A tryptophan sits on one helix of a DUF3717 domain-containing protein from Burkholderia, with a glutamate one turn before it and a methionine one turn after. This patch is the target of a 125-residue nanobody. Every structure and binding effect described here comes from computation, not measurement.

The target sequence is: MEASVVSIEQVEAAINAWRARRPSTDGDAKLCREARLLAEPYAWMIMNRQAQIALAALTDEQRTALDGRSV

The starting nanobody is: EVQLVESGGGLVQPGGSLRLSCAASGVTVDGAVMGWFRQAPGKGREFVATHLSSRYTYRTNYADSVKGRFTISRDNAGNSVYLQMNSLRAEDTAVYYCLFATASTSPSRILDMYWGQGTQVTVSS

Computed backbone of the complex, before any changes:
């Protein structure tokens, strides 16, 4: 049975995994695409004080990035 | 350098309307979470509304106290976010702040969060 929600900690951990896997280069601190995709729901959860977000609320690309798969 | 400039505040009678604007420079608002917060004198900063791109199912959220009266919107081409405030009440009196959150350009953070300097809204007879 699949979880229907993910926690803010799970989203943060996924972002940090992508930051470690594809770190910024040179003087450009721009996050990789997968991390940028996940930063949006992460910021939403912070602004709305949401500890969880429904998987159904994420786009297919965001769910792919959350699973650690390249987009 | 990032700047957020709020405008559109003022004095209005109960039942009136105002439209707040927040113009961003130094960042793009596309893909960012935009929001409005407010602070009444002697109170903490209170959530009002948030907005994401229209292609997400969680694209807007409102505080219960403003639902049905306030509408957040954005113009990605104009790099701006708006708050249409209708049916204003004395309790809406506050300094309104625009908030912009985006993926960080610093390796030590996930998000960069930027606040405007605020615009005063006063609802009074």
């Amino acid at each position: 049975m699949e979880a229907s929600v993910v926690s803010i900690e799970q989203v943060e951990a996924a972002i940090n995994a992508w930051r470690a896997r594809r770190p910024s280069t040179d003087g450009d601190a721009k996050l990789c695409r997968e991390a940028r995709l996940l930063a949006e729901p992460y910021a939403w959860m912070i602004m709305n004080r949401q500890a969880q977000i429904a998987l159904a609320a994420l786009t297919d690309e965001q769910r792919t990035a959350l699973d650690g798969r390249s987009v | 350098e990032v700047q957020l400039v709020e405008s559109g505040g003022g004095l209005v009678q109960p039942g009136g309307s105002l439209r707040l604007s927040c113009a961003a420079s130094g960042v793009t608002v596309d893909g960012a979470v935009m929001g409005w917060f407010r602070q009444a004198p002697g109170k903490g900063r209170e959530f009002v509304a948030t907005h994401l791109s229209s292609r997400y199912t969680y694209r807007t959220n409102y505080a219960d106290s403003v639902k049905g009266r306030f509408t957040i919107s954005r113009d990605n081409a104009g790099n701006s976010v708006y708050l249409q405030m209708n049916s204003l009440r004395a309790e809406d009196t506050a300094v309104y702040y625009c908030l912009f959150a985006t993926a960080s350009t610093s390796p030590s953070r996930i998000l960069d969060m930027y606040w405007g300097q605020g615009t005063q809204v006063t609802v009074s007879s």

Residues are numbered sequentially along each chain, without an antibody numbering scheme. Every replacement is in the binder and is made on the best design so far.

Problem: Binder G31 in CDR1 grazes target E40, while I110 in CDR3 packs against target I15 and Y42. What happens with G31Y and I110T together?

Solution: The pair is expected to hurt badly, and no reliable pose emerges. Threonine may be too small and polar for its hydrophobic neighbours, or tyrosine may not fit. This design cannot separate the two.

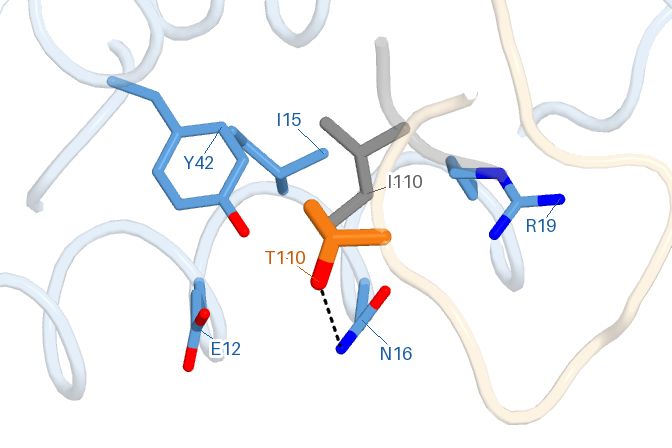
I110T near target I15, R19 and Y42, with the old side chain gray, the new one orange and target residues blue. Only one of the repeated predictions is pictured each time, with dashes for its possible hydrogen bonds; the discussion ignores those that don't recur across predictions.

Problem: T50 in CDR2 lies against target W44, M47 and N48, and hydrogen bonds to N48. How does T50D fare?

Solution: It is a much poorer predicted binder, with no dependable pose. Aspartate can accept hydrogen bonds, but burying its charge beside tryptophan and methionine is probably costly.

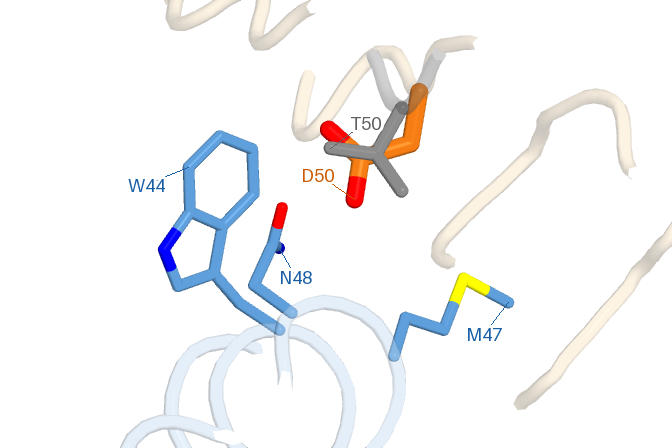
T50D laid onto the earlier pose, with target W44, M47 and N48.

Problem: Y56 in CDR2 hydrogen bonds to target E40 and rests on E40, T59 and Q62. What does Y56L do?

Solution: It is expected to hurt a great deal, leaving the pose uncertain. Leucine has neither the ring nor the hydroxyl, and likely suits these polar neighbours less well.

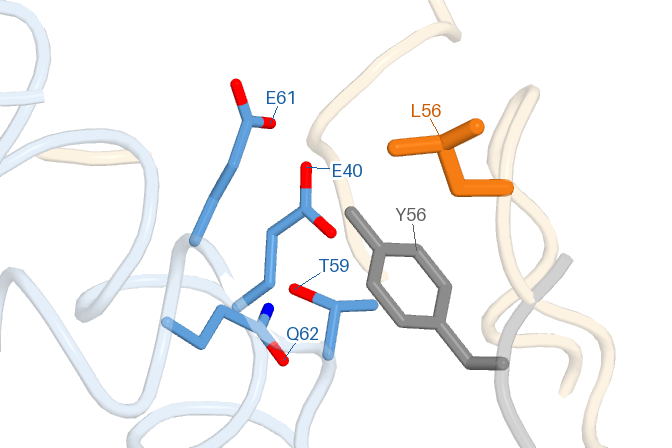
Y56L laid onto the earlier pose, with target E40, T59 and Q62.

Problem: V33 in CDR1 nestles against target E40, A43, W44 and M47. What follows from V33W?

Solution: The design is a poorer predicted binder. It adopts a different pose, in which the new tryptophan meets target A39, E40 and A43 but misses W44 and M47. The ring seems too large for the space valine fills.

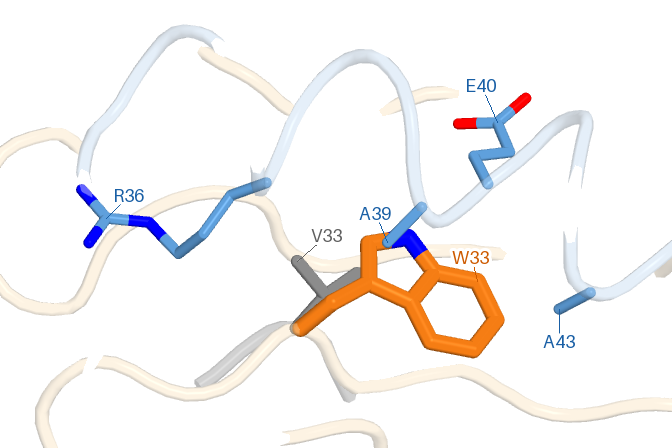
V33W with target A39, E40 and A43, the old binder laid onto the new pose.

Problem: L111 in CDR3 packs against target Y42 and A43. What is the effect of L111G?

Solution: Predicted binding falls sharply, and no trustworthy pose is found. Glycine removes a hydrophobic contact and may also loosen the loop.

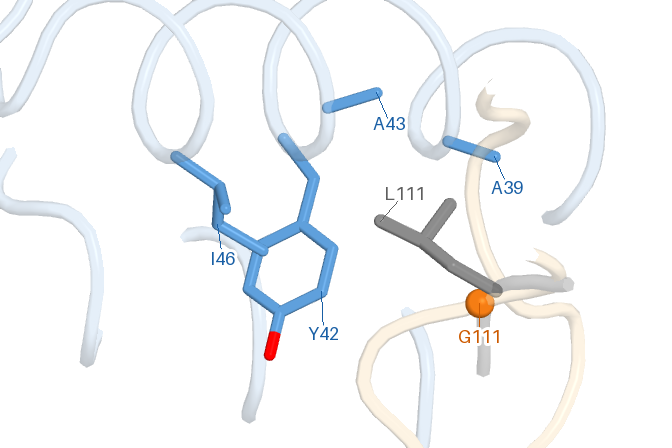
L111G laid onto the earlier pose, with target A39, Y42, A43 and I46.

Problem: A103, also in CDR3, leans on target R36. How does A103G compare?

Solution: This replacement is expected to hurt. Glycine only brushes target L31 and A39, and binder Y56 stops packing on target E40. The methyl group may help seat the loop, with effects that reach across the interface.

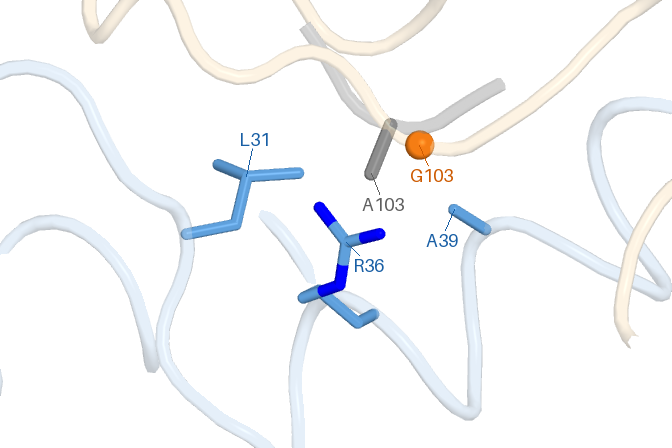
A103G with target L31, R36 and A39.

Problem: Binder I110 sits against target I15 and Y42. What about I110K, made alone?

Solution: The result is a far poorer predicted binder without a reliable pose. Lysine probably brings an unwelcome charge to a hydrophobic spot, close to the target's positive R19.

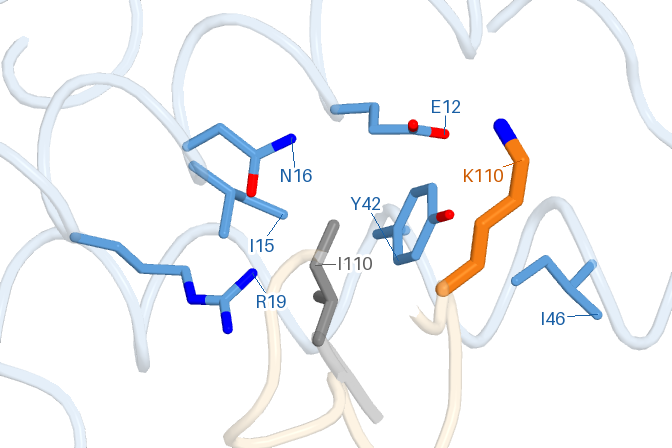
I110K laid onto the earlier pose, with target I15, R19 and Y42.

Problem: Y58 in CDR2 rests on target A57. What comes of Y58G?

Solution: Predicted binding is about the same, and the starting nanobody remains the best design so far. Glycine makes no lasting contact, but binder S53 gains hydrogen bonds to target E40 and binder R59 packs on A57. These neighbours may make up for the ring.

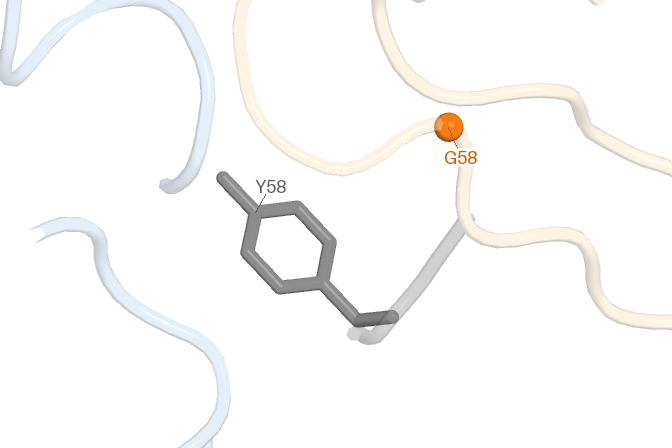
Y58G with the old binder laid onto the new pose and no target residue close enough to draw.

Problem: M34 in CDR1 has only glancing contact with target M47. What does M34F change?

Solution: It is expected to help, and it is carried forward. Phenylalanine also just grazes M47, so the contacts do not explain the gain. Better packing within the nanobody is one possibility.

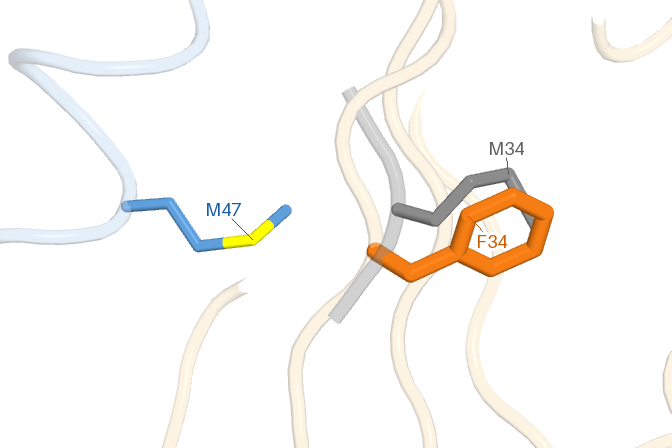
M34F with target M47.

Problem: R59 in CDR2 now packs against target W44 and A57. How does R59Y do?

Solution: It gives a poorer predicted binder. Tyrosine keeps both contacts and adds a backbone hydrogen bond to W44. However, binder T50 and N61 lose their packing on W44, and binder S54 loses its hydrogen bond to target E40. The stiff ring may nudge its neighbours out of place.

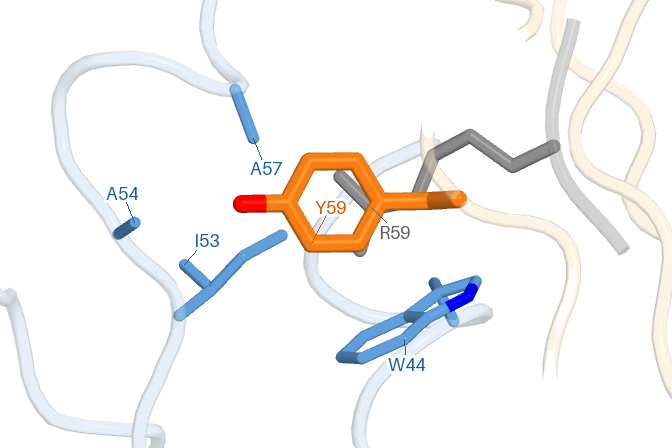
R59Y with target W44, I53 and A57.

Problem: S54 in CDR2 hydrogen bonds to target E40. What happens with S54Y?

Solution: The replacement is expected to hurt. Tyrosine packs against E40 without the hydrogen bond, probably because its hydroxyl sits too far from the backbone to take over serine's role.

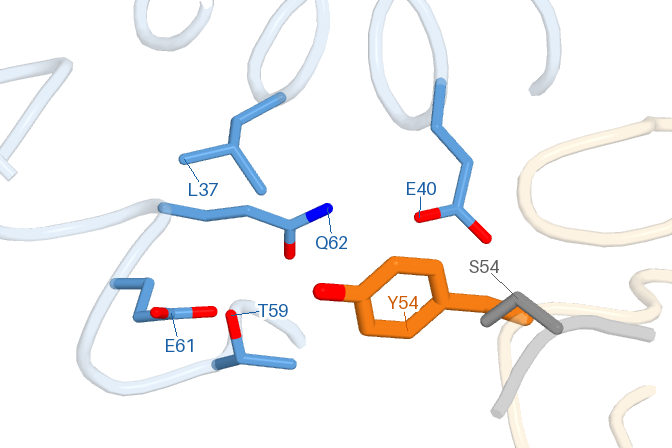
S54Y with target E40, T59 and Q62.

Problem: Binder G31 is only just in reach of target E40. What is the result of G31F?

Solution: This is a better predicted binder and becomes the best design so far. The ring lies across target A39, E40 and A43. Binder D30 also gains a salt bridge with target R36, and binder T57 a hydrogen bond to E40. The small alanines likely leave a flat surface for the ring to cover. That casts suspicion on I110T in the first design, although G31Y is never tested alone.

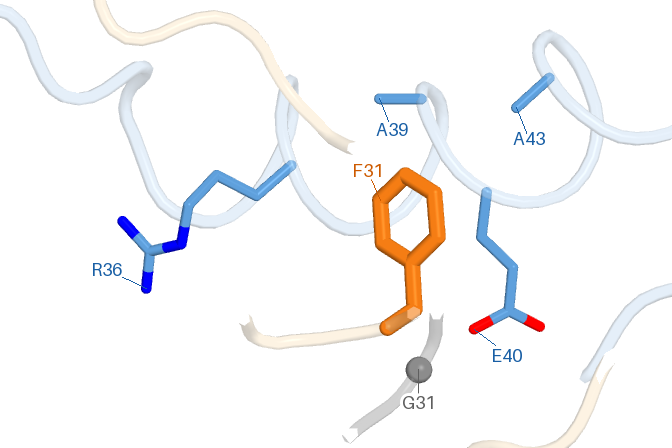
G31F with target R36, A39, E40 and A43.

Problem: G35 in CDR1 makes faint contact with target M47. How does G35R turn out?

Solution: It is expected to hurt severely. Arginine packs on M47 and hydrogen bonds to its backbone, and binder V33 picks up contact with target E40. But binder F31 moves from target A39, E40 and A43 to R36 and L37. Making room for arginine apparently shifts the binder at too great a cost.

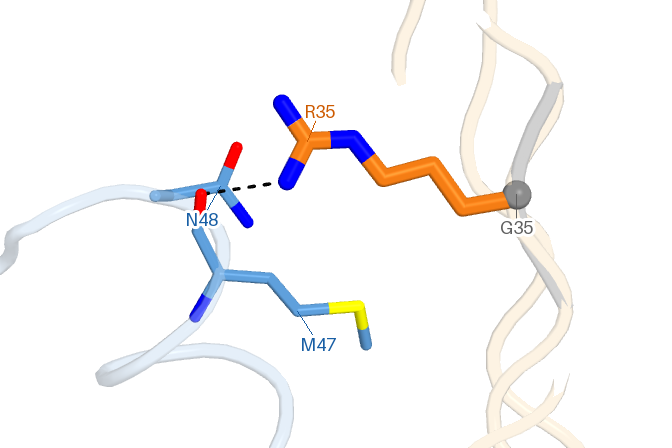
G35R with target M47 and N48, the old binder laid onto the new pose.

Problem: In CDR3, L99 packs on target M47, while S104 skims target A29, K30 and L31. What do L99H and S104A do together?

Solution: They yield a better predicted binder, and both are kept. Histidine still packs on M47 and alanine skims the same loop. The contacts offer no explanation, and neither replacement can be credited alone.

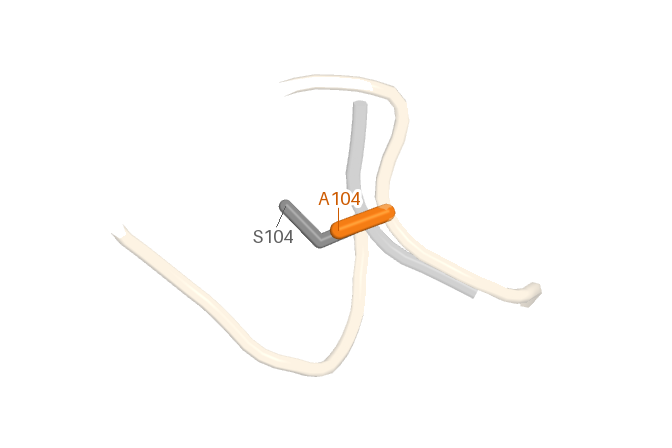
S104A, with no target residue close enough to draw.

Problem: Binder I110 now packs against target I15, R19 and Y42. Where does I110E lead?

Solution: It is a much poorer predicted binder, with no convincing pose. Glutamate could in principle pair with R19, but both charges fare badly here, as does the design containing threonine. The position seems to need hydrophobic packing.

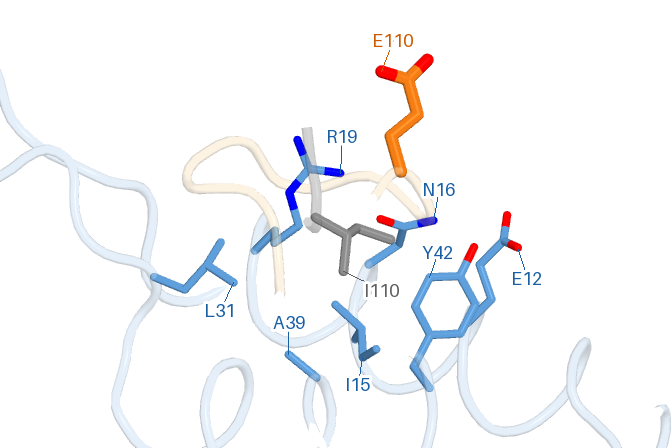
I110E laid onto the earlier pose, with target I15, R19 and Y42.

Problem: T57 in CDR2 hydrogen bonds to target E40, and R109 in CDR3 lightly touches target R19 and L31. What about T57S with R109G?

Solution: Together they are expected to hurt greatly. Serine holds no steady contact, while glycine keeps the light touch. Binder S54 loses its bond to E40, binder F31 leaves target A39 and A43, and binder R55 approaches the like charge of target R33. New packing by binder F47 on target N48 and binder A103 on target R36 apparently cannot compensate. Either replacement could be responsible.

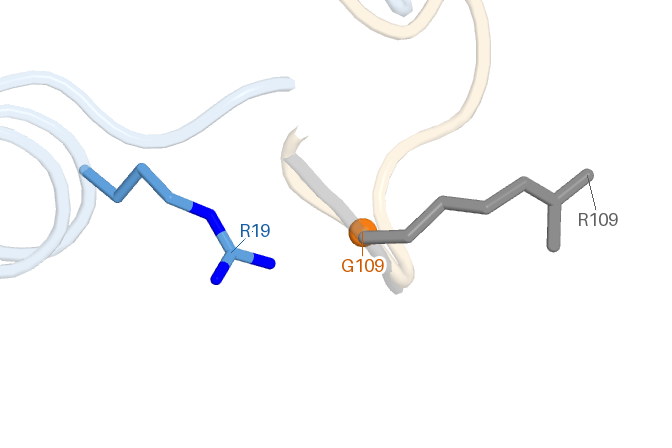
R109G with target R19.

The best design overall carries G31F, M34F, L99H and S104A. It is a far better predicted binder than the start, and its interface is modelled with confidence.

Its sequence is: EVQLVESGGGLVQPGGSLRLSCAASGVTVDFAVFGWFRQAPGKGREFVATHLSSRYTYRTNYADSVKGRFTISRDNAGNSVYLQMNSLRAEDTAVYYCHFATAATSPSRILDMYWGQGTQVTVSS

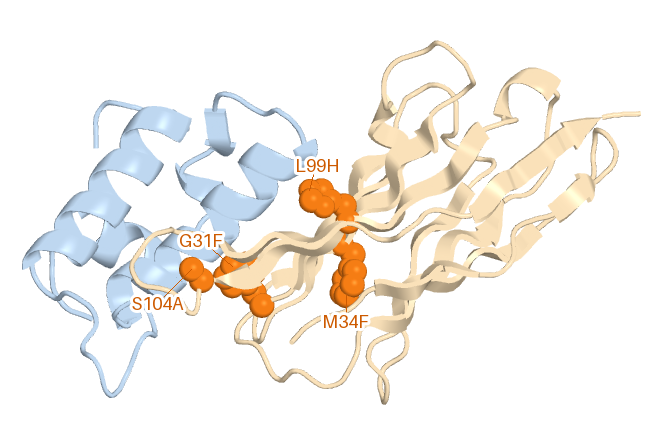
The final complex, with the target pale blue, the binder pale orange and side chains that differ from the start as orange spheres.

The predictions favor close, largely nonpolar cover for the target's central helix. On the binder, that means phenylalanine at 31 over target A39, E40 and A43, compact valine at 33 against A43, W44 and M47, and leucine at 52 beside W44. In CDR3, hydrophobic I110 and L111 cover the patch around target I15 and Y42. Phenylalanine at 34, and H99 with A104 as a pair, are also favored, for reasons the contacts leave open.

Polar target residues call for well-placed partners. Binder S54 and T57 hydrogen bond to E40, binder T50 and N61 do the same for N48, and binder D30 pairs with R36. Tyrosine is preferred to leucine at binder position 56, and arginine to tyrosine at 59.

The predictions argue against charge at binder positions 50 and 110, bulky side chains at 33, 35 and 54, and glycine at 103 and 111. Added contacts appear most useful when they leave the surrounding ones in place.